# Fitting a minibinder to a Brachyspira chemotaxis protein

The starting design is a helical minibinder of 78 residues that lays its second helix across several strands and a neighbouring helix of its target, a Brachyspira protein annotated as "purine-binding chemotaxis protein regulation".

Target sequence: MSSATSNQILVFKINNELYGMDILKVQEILSFMAPTPIPNSPEYFKGIINLRGTIILVIDLRSRFHFDKPMDPENCVIVVVAIGNKKYGLVVDSVSDVLTINNENIQSEIDIHSGIDSRYINGLVKANEQMIILVDIDKVFLENELDSLTNKVNNSIVQ

Starting design: NKTADELEAELMALFRKYLDRFKGSKKFPVFKVRFKIYLLREEMKGDEEAIKAMIRRKRKRFLKLIAKLEAEEAARNQ

Backbone model:
């Protein structure tokens, strides 16, 4: 058997653009599951879900990338990822595939003219005639942002 | 009698067989991605019999998904 973890990415879509993240960060793919909203939360924080007894914070990655899109059962998917020692649900438009990429084919010097913060962009790769924007999911959110959301959830549940 | 690699290849051929017909389905890509994630995890454990059992379960579930999509397609064409 080949190494199952080497250079593999989850390919997903936000607003007609293809993105990739390290498959090792991905815990599972959920069908639409309406989060329970938390009052006075940032717009990108859609609330919480209960996944087999574990409370998962649901964050709309599309909103983080500055796209205002509704939580539509037919047009969004929740990707459960591990960031640090915690799990989060990331809302994306769709998932496409798991691909093996070659690091030699990553173009890190591409000028990306968009509202997407280049801080978390690892580069571009071409697969099947399509360009895939590689993101480091650990860098999309600052630790203090995630801590703030956790505190809002804890305060809401206690109340 | 088939190896895990042979079973995987057969399931991938099934995915390819239905890809063009159901490329507009929102459930087909999710199933394919889920399968690839589960396969990766089972391959990391290295238990060939467990890998084979998982692939057989996913094949059965895939055929159920295809039957559902075919029924939906038939309803639209009525």
């Amino acid at each position: 058997m080949s190494s199952a973890t080497s250079n593999q990415i989850l390919v997903f879509k936000i607003n007609n653009e293809l993105y990739g993240m390290d498959i090792l960060k991905v815990q599972e793919i959920l069908s639409f599951m309406a989060p329970t909203p938390i009052p006075n939360s940032p717009e990108y924080f859609k609330g919480i879900i209960n996944l087999r007894g574990t409370i998962i914070l649901v964050i709309d990655l599309r909103s983080r990338f500055h796209f205002d899109k509704p939580m539509d059962p037919e047009n969004c998917v929740i990707v459960v990822v591990a960031i640090g020692n915690k799990k989060y649900g990331l809302v994306v438009d769709s998932v496409s595939d798991v691909l093996t990429i070659n690091n030699e084919n990553i173009q890190s010097e591409i000028d990306i003219h968009s509202g997407i913060d280049s801080r978390y962009i690892n580069g571009l790769v071409k697969a099947n005639e399509q360009m895939i924007i590689l993101v480091d999911i650990d860098k999309v959110f600052l630790e203090n942002e995630l801590d703030s959301l956790t505190n809002k959830v804890n305060n809401s549940i206690v109340q | 009698n088939k190896t895990a690699d042979e079973l995987e290849a057969e399931l991938m051929a099934l995915f390819r067989k239905y890809l063009d017909r159901f490329k507009g389905s929102k459930k087909f890509p999710v199933f394919k991605v889920r399968f690839k994630i589960y396969l990766l995890r089972e391959e990391m454990k290295g238990d060939e019999e467990a890998i084979k059992a998982m692939i057989r379960r996913k094949r059965k579930r895939f055929l159920k998904l295809i039957a559902k999509l075919e029924a939906e397609e038939a309803a639209r064409n009525q």

Nothing here is measured in a laboratory: the structures are predicted, and each effect is judged from the computed interface.

In the middle of the binding helix, V33, I37 and L40 cover a nonpolar patch formed by the target's L10, I23, I29 and V95. Basic residues flank them. The binder's K32 and K36 form salt bridges with target D97, while its R34, K36 and R41 hydrogen-bond to the target backbone at I29, V98 and the V26–Q27 pair, respectively. At either end, binder K26 rests on target E74 and binder E43 on target M1.

Each round edits the incumbent, the best binder so far. Edits are carried forward only when the variant replaces it.

## Round 1

Three edits, R to Y at position 34, I to V at position 37 and E to K at position 43, are together expected to hurt badly. The variant cannot be placed reliably on the target. In the incumbent, R34 bonds to the backbone of target I29, and I37 lies against target I23 and I29. Tyrosine may fail to reproduce the bond and valine may leave a gap, but their effects cannot be separated.

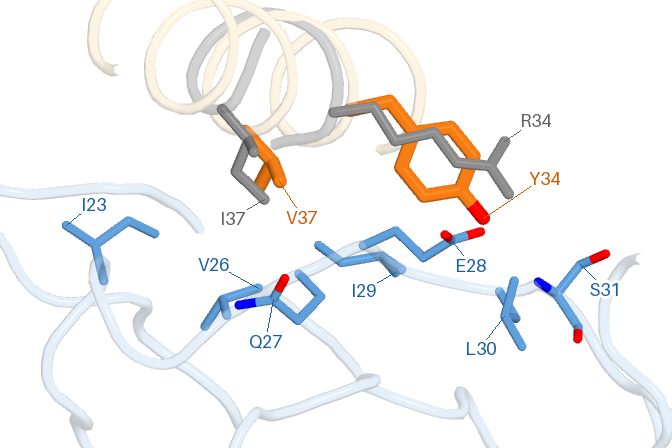
R to Y at 34 and I to V at 37 near target I23 and I29, with old side chains gray, new ones orange and target residues blue. Only one of the repeated predictions is pictured each time, with dashes for its possible hydrogen bonds; the description keeps to bonds found in a majority of the models.

## Round 2

L to N at position 40 is expected to hurt. The asparagine finds a hydrogen bond to target Q8 but gives up the leucine's packing against target I23. A polar group must shed water to make such a bond, so the gain probably does not repay the lost nonpolar contact.

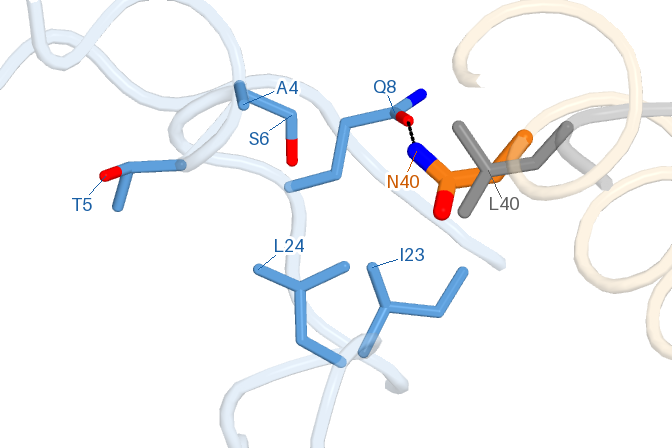
L to N at 40, with target Q8, I23 and L24.

## Round 3

Combining D to M at position 5 with V to K at position 30 is expected to hurt. Position 5, in the first helix, makes no lasting target contact in either form. Binder V30 only grazes target I29, V77 and V95, whereas the lysine hydrogen-bonds to target S31, and binder K26 slips off target E74. A charge beside those nonpolar residues may be the cost, though the distant edit could contribute.

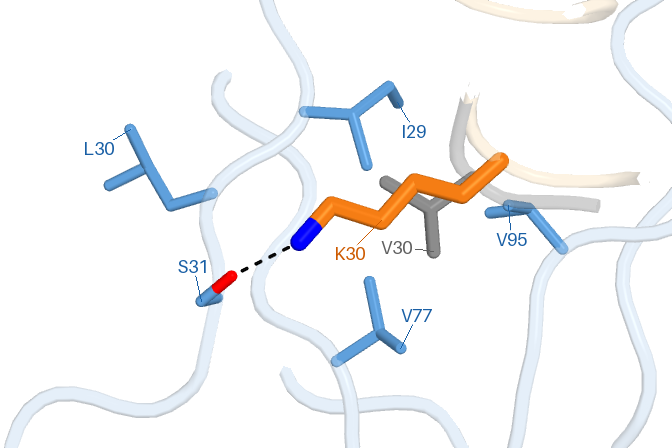
V to K at 30, with target I29, S31, V77 and V95.

## Round 4

P to G at position 29, paired with V to L at position 33, is expected to hurt severely. No dependable binding arrangement emerges. Binder V33 normally nests among target L10, I29, V95 and D97, where leucine may be too large. Glycine could also loosen the helix where the proline brushes target V95 and S96.

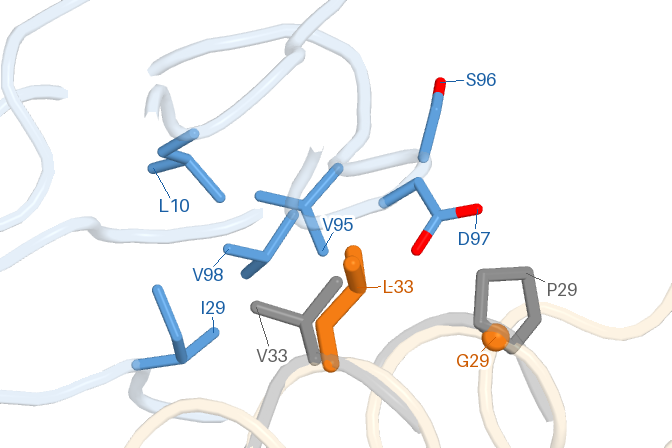
P to G at 29 and V to L at 33, overlaid on the incumbent's pose near target L10, I29, V95 and S96.

## Round 5

The edits R to L at position 34 and L to F at position 40 are expected to hurt greatly. The binder's placement becomes uncertain, leaving no new contacts to interpret. A leucine side chain cannot supply the arginine's hydrogen bond to target I29, and phenylalanine adds bulk beside target I23. This round alone cannot say which matters.

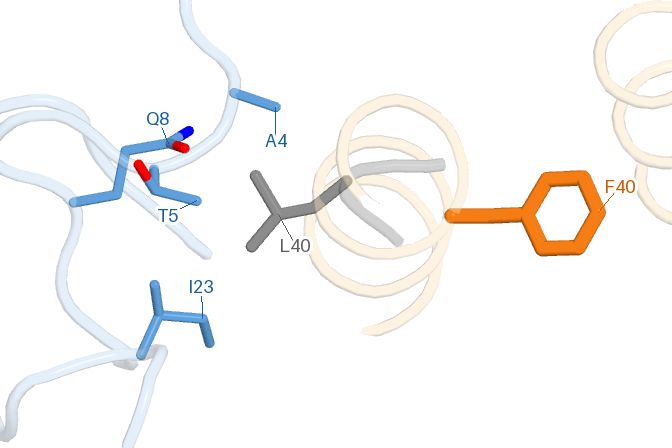
L to F at 40, overlaid on the incumbent's pose near target Q8 and I23.

## Round 6

P to I at position 29, R to E at position 34 and E to V at position 43 are jointly expected to hurt. The isoleucine settles against target V95 and S96, and the valine just reaches target A4. Binder E34 keeps a bond to the backbone of target I29, but brings its negative charge close to target E28, a plausible source of repulsion. Elsewhere, binder K26 moves from target E74 to P73, C76 and V77, and binder V33 loses target L10.

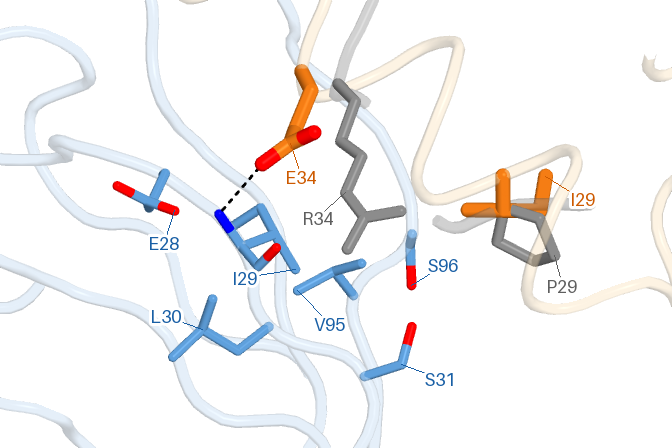
R to E at 34 and P to I at 29, with target E28, I29, V95 and S96.

## Round 7

On its own, L to F at position 40 is expected to help, and the variant becomes the incumbent. Leucine packs against target I23, while the ring spans both I23 and L24, presumably burying more nonpolar surface. Since the round 5 variant differs from this one only by leucine at 34, its poor showing now points to the replacement of binder R34.

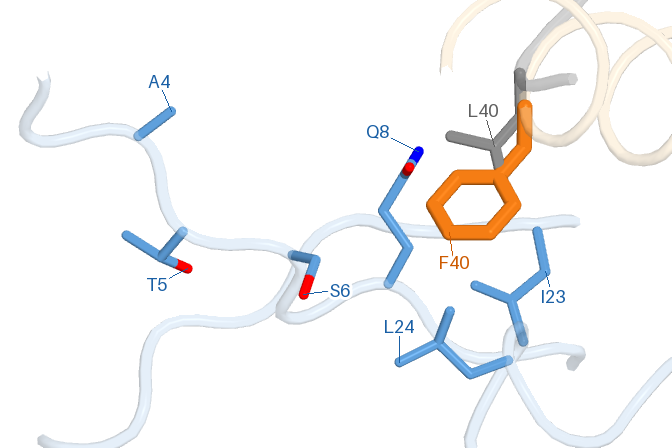
L to F at 40, with target S6, I23 and L24.

## Round 8

With F40 now in place, V to A at position 30 and R to L at position 41 are expected to hurt badly. The prediction yields no trustworthy complex. The incumbent's R41 hydrogen-bonds to target Q27 and the backbone of V26, which a leucine side chain cannot do. Alanine may also remove the light contact with target I29 and V95.

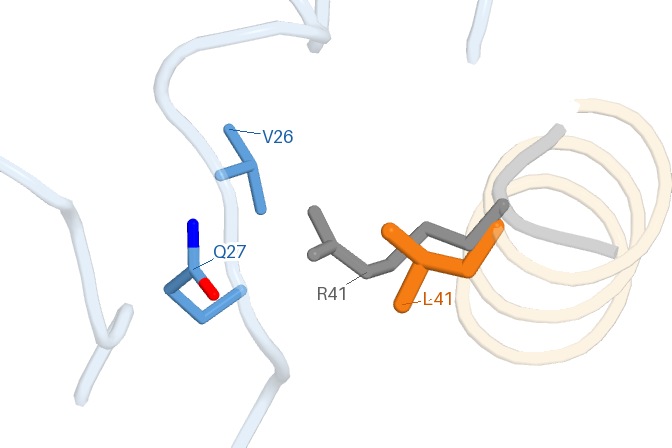
R to L at 41, overlaid on the incumbent's pose beside target V26 and Q27.

## Round 9

R to L at position 34 and R to F at position 41 are expected to hurt severely. The binder adopts a different pose, with L34 against target I23 and V98, and F41 against target V95, S96 and D97. Both arginines' bonds to the target backbone are gone. Because hydrogen bonds are directional, they may fix the helix's position in a way that nonpolar contacts do not.

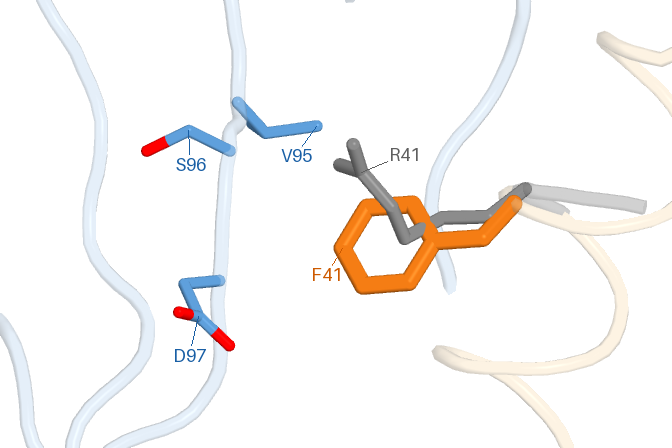
R to F at 41 near target V95, S96 and D97, with the incumbent overlaid on the variant's pose.

## Round 10

K to M at position 36, F to R at position 40 and M to Q at position 44 are expected to hurt as a set. Binder M36 still touches target V98 but loses both the backbone bond there and the salt bridge to D97. Binder R40 keeps contact with target I23 and L24, while Q44 only skims L24, where methionine sat closely. Binder R41 also loses its bond to target V26. Added packing along target S96 to V98 apparently does not compensate.

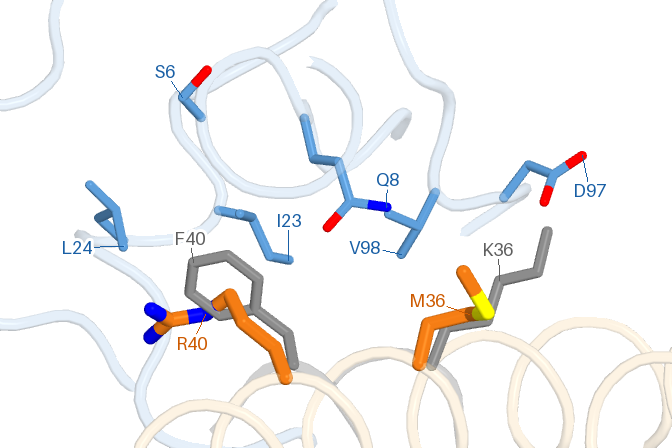
K to M at 36 and F to R at 40, with target I23, L24, D97 and V98.

## Round 11

The combination of K to Q at position 26, V to M at position 33 and K to Y at position 36 is expected to hurt greatly. Where this variant would sit is unresolved. It removes lysines that bond to target E74, D97 and V98, and methionine may crowd the space beside target I29 and V95. Any of these could contribute.

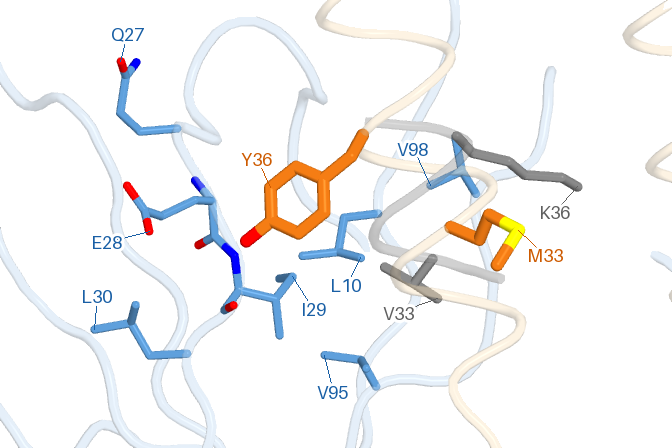
V to M at 33 and K to Y at 36, overlaid on the incumbent's pose near target L10, I29, V95 and V98.

## Round 12

K to H at position 36 with A to V at position 67 is expected to hurt badly. The binder finds no convincing placement. Histidine is shorter than lysine and mostly neutral, making it an unlikely substitute beside target D97 and V98. Binder A67, in the third helix, has no persistent target contact, though an effect on the fold cannot be excluded.

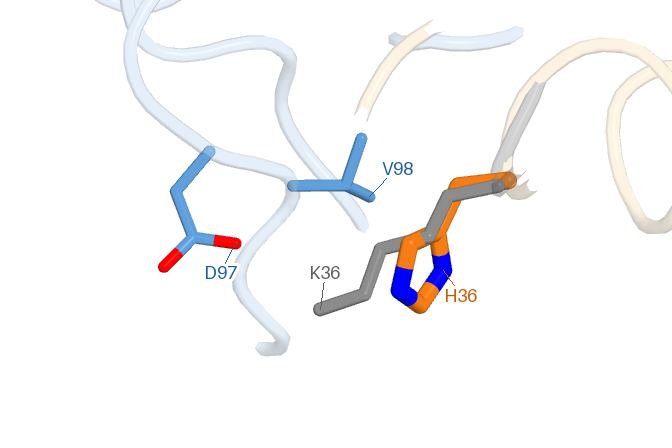
K to H at 36, with target D97 and V98.

## Round 13

Two lysine edits, K to E at position 26 and K to Q at position 36, are expected to hurt severely. The complex is too uncertain to read. Judging from the incumbent, glutamine would forfeit the salt bridge to target D97, and glutamate would put an acid near target E74, whose backbone accepts a bond from binder K26.

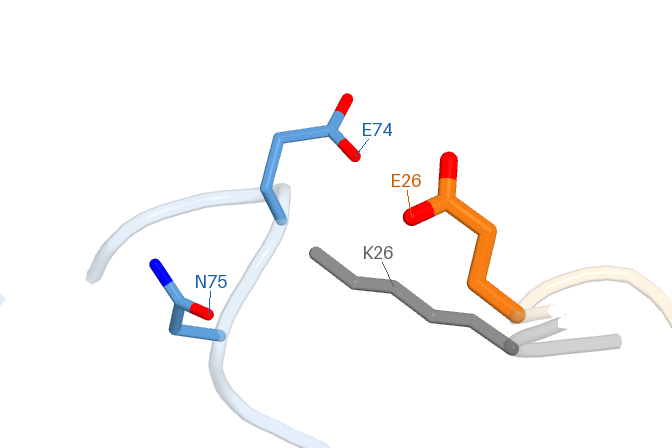
K to E at 26, overlaid on the incumbent's pose beside target E74 and N75.

## Round 14

K to A at position 26, K to L at position 36 and M to V at position 44 are expected to hurt greatly. Again there is no reliable pose. Neither alanine nor leucine offers the lysines' polar bonds, and valine may fall short of target L24. Position 36 is a recurring suspect, but so far it has always changed in company.

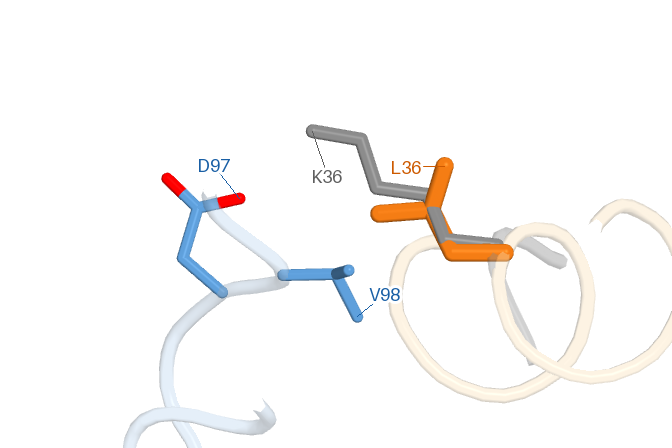
K to L at 36, with target D97 and V98.

## Round 15

R to Q at position 41 and E to K at position 43 are expected to help, and both join F40 in the new incumbent. The glutamine hydrogen-bonds to the backbone of target V26 and Q27, and binder V33 gains contact with target S96. Alongside rounds 8 and 9, this suggests that position 41 needs a hydrogen-bond donor more than a charge. Position 43 has no steady contact before or after, but its charge reversal could act at a distance, so the credit belongs to the pair.

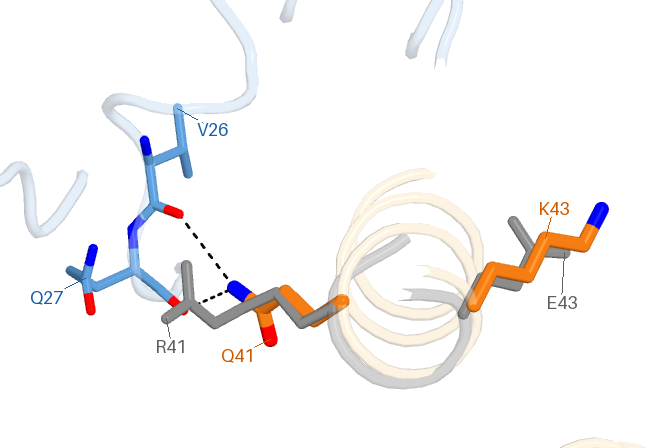
R to Q at 41 and E to K at 43, with target V26 and Q27.

## Round 16

The single edit K to F at position 36 is expected to hurt badly. The ring stays against target V98, but the backbone bond there and the salt bridge to target D97 disappear. Binder V33 also trades target S96 for L10. With position 36 isolated, the likely lesson is that packing cannot replace the lysine's charged tip, which fits every earlier substitution there.

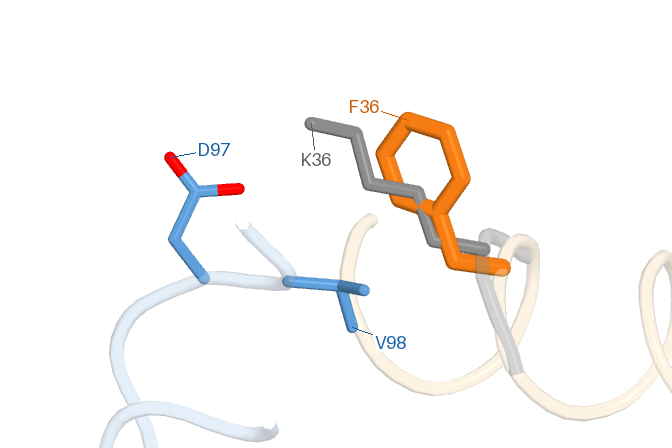
K to F at 36, with target D97 and V98.

## Round 17

L to Q at position 19, P to F at position 29 and V to A at position 33 are together expected to help, and all three are kept. Binder F29 lies against target S96, where proline merely brushed V95. Binder A33 retains only target V95 of the valine's four partners, and position 19 remains without a steady contact. Meanwhile, binder I37 gains target I23, and R34 stops packing against target I29. The ring may add useful surface while alanine lets the helix settle, but the contacts do not establish which edit helps.

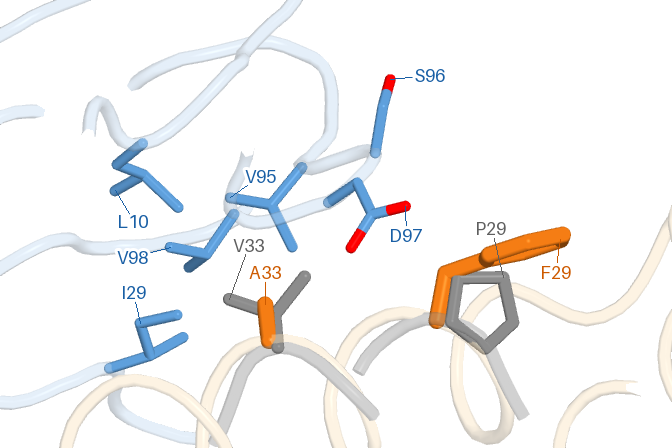
P to F at 29 and V to A at 33, with target I29, V95, S96 and D97.

## The resulting design

The round 17 variant is the best overall: NKTADELEAELMALFRKYQDRFKGSKKFFVFKARFKIYLFQEKMKGDEEAIKAMIRRKRKRFLKLIAKLEAEEAARNQ

It carries Q19, F29, A33, F40, Q41 and K43. Its interface is modelled with confidence and is predicted to be far better than that of the starting design.

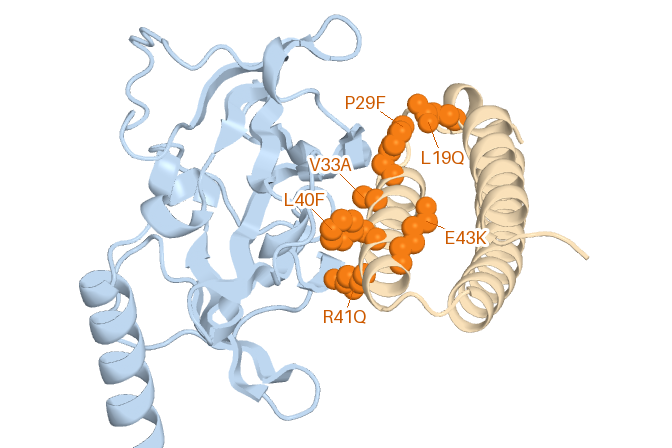
The whole final complex, with the target pale blue, the binder pale orange and side chains that differ from the start as orange spheres.

## What this target wants

The predictions favor a helix with a nonpolar centre and hydrogen-bond donors along its edges. The clearest preference is lysine at binder position 36, which bonds to the backbone of target V98 and joins binder K32 in pairing with target D97. Every variant lacking it fares worse. On the opposite edge, arginine at 34 and glutamine or arginine at 41 engage the target backbone between V26 and I29. Binder K26 ends up bonding to the backbone of target P73 and C76, although its value is never tested alone.

Between these edges, binder I37 covers target L10, I23, V26 and I29. Position 40 favors phenylalanine over leucine, and leucine over asparagine, with the ring reaching target S6, I23 and L24 and binder M44 also resting on L24. On evidence from combined edits only, the predictions also favor a small side chain at 33, valine at 30 and an aromatic ring at 29.

They argue against nonpolar replacements at binder positions 34, 36 and 41 and, more tentatively, against extra bulk at 33, lysine at 30 and acidic side chains near target E28 or E74.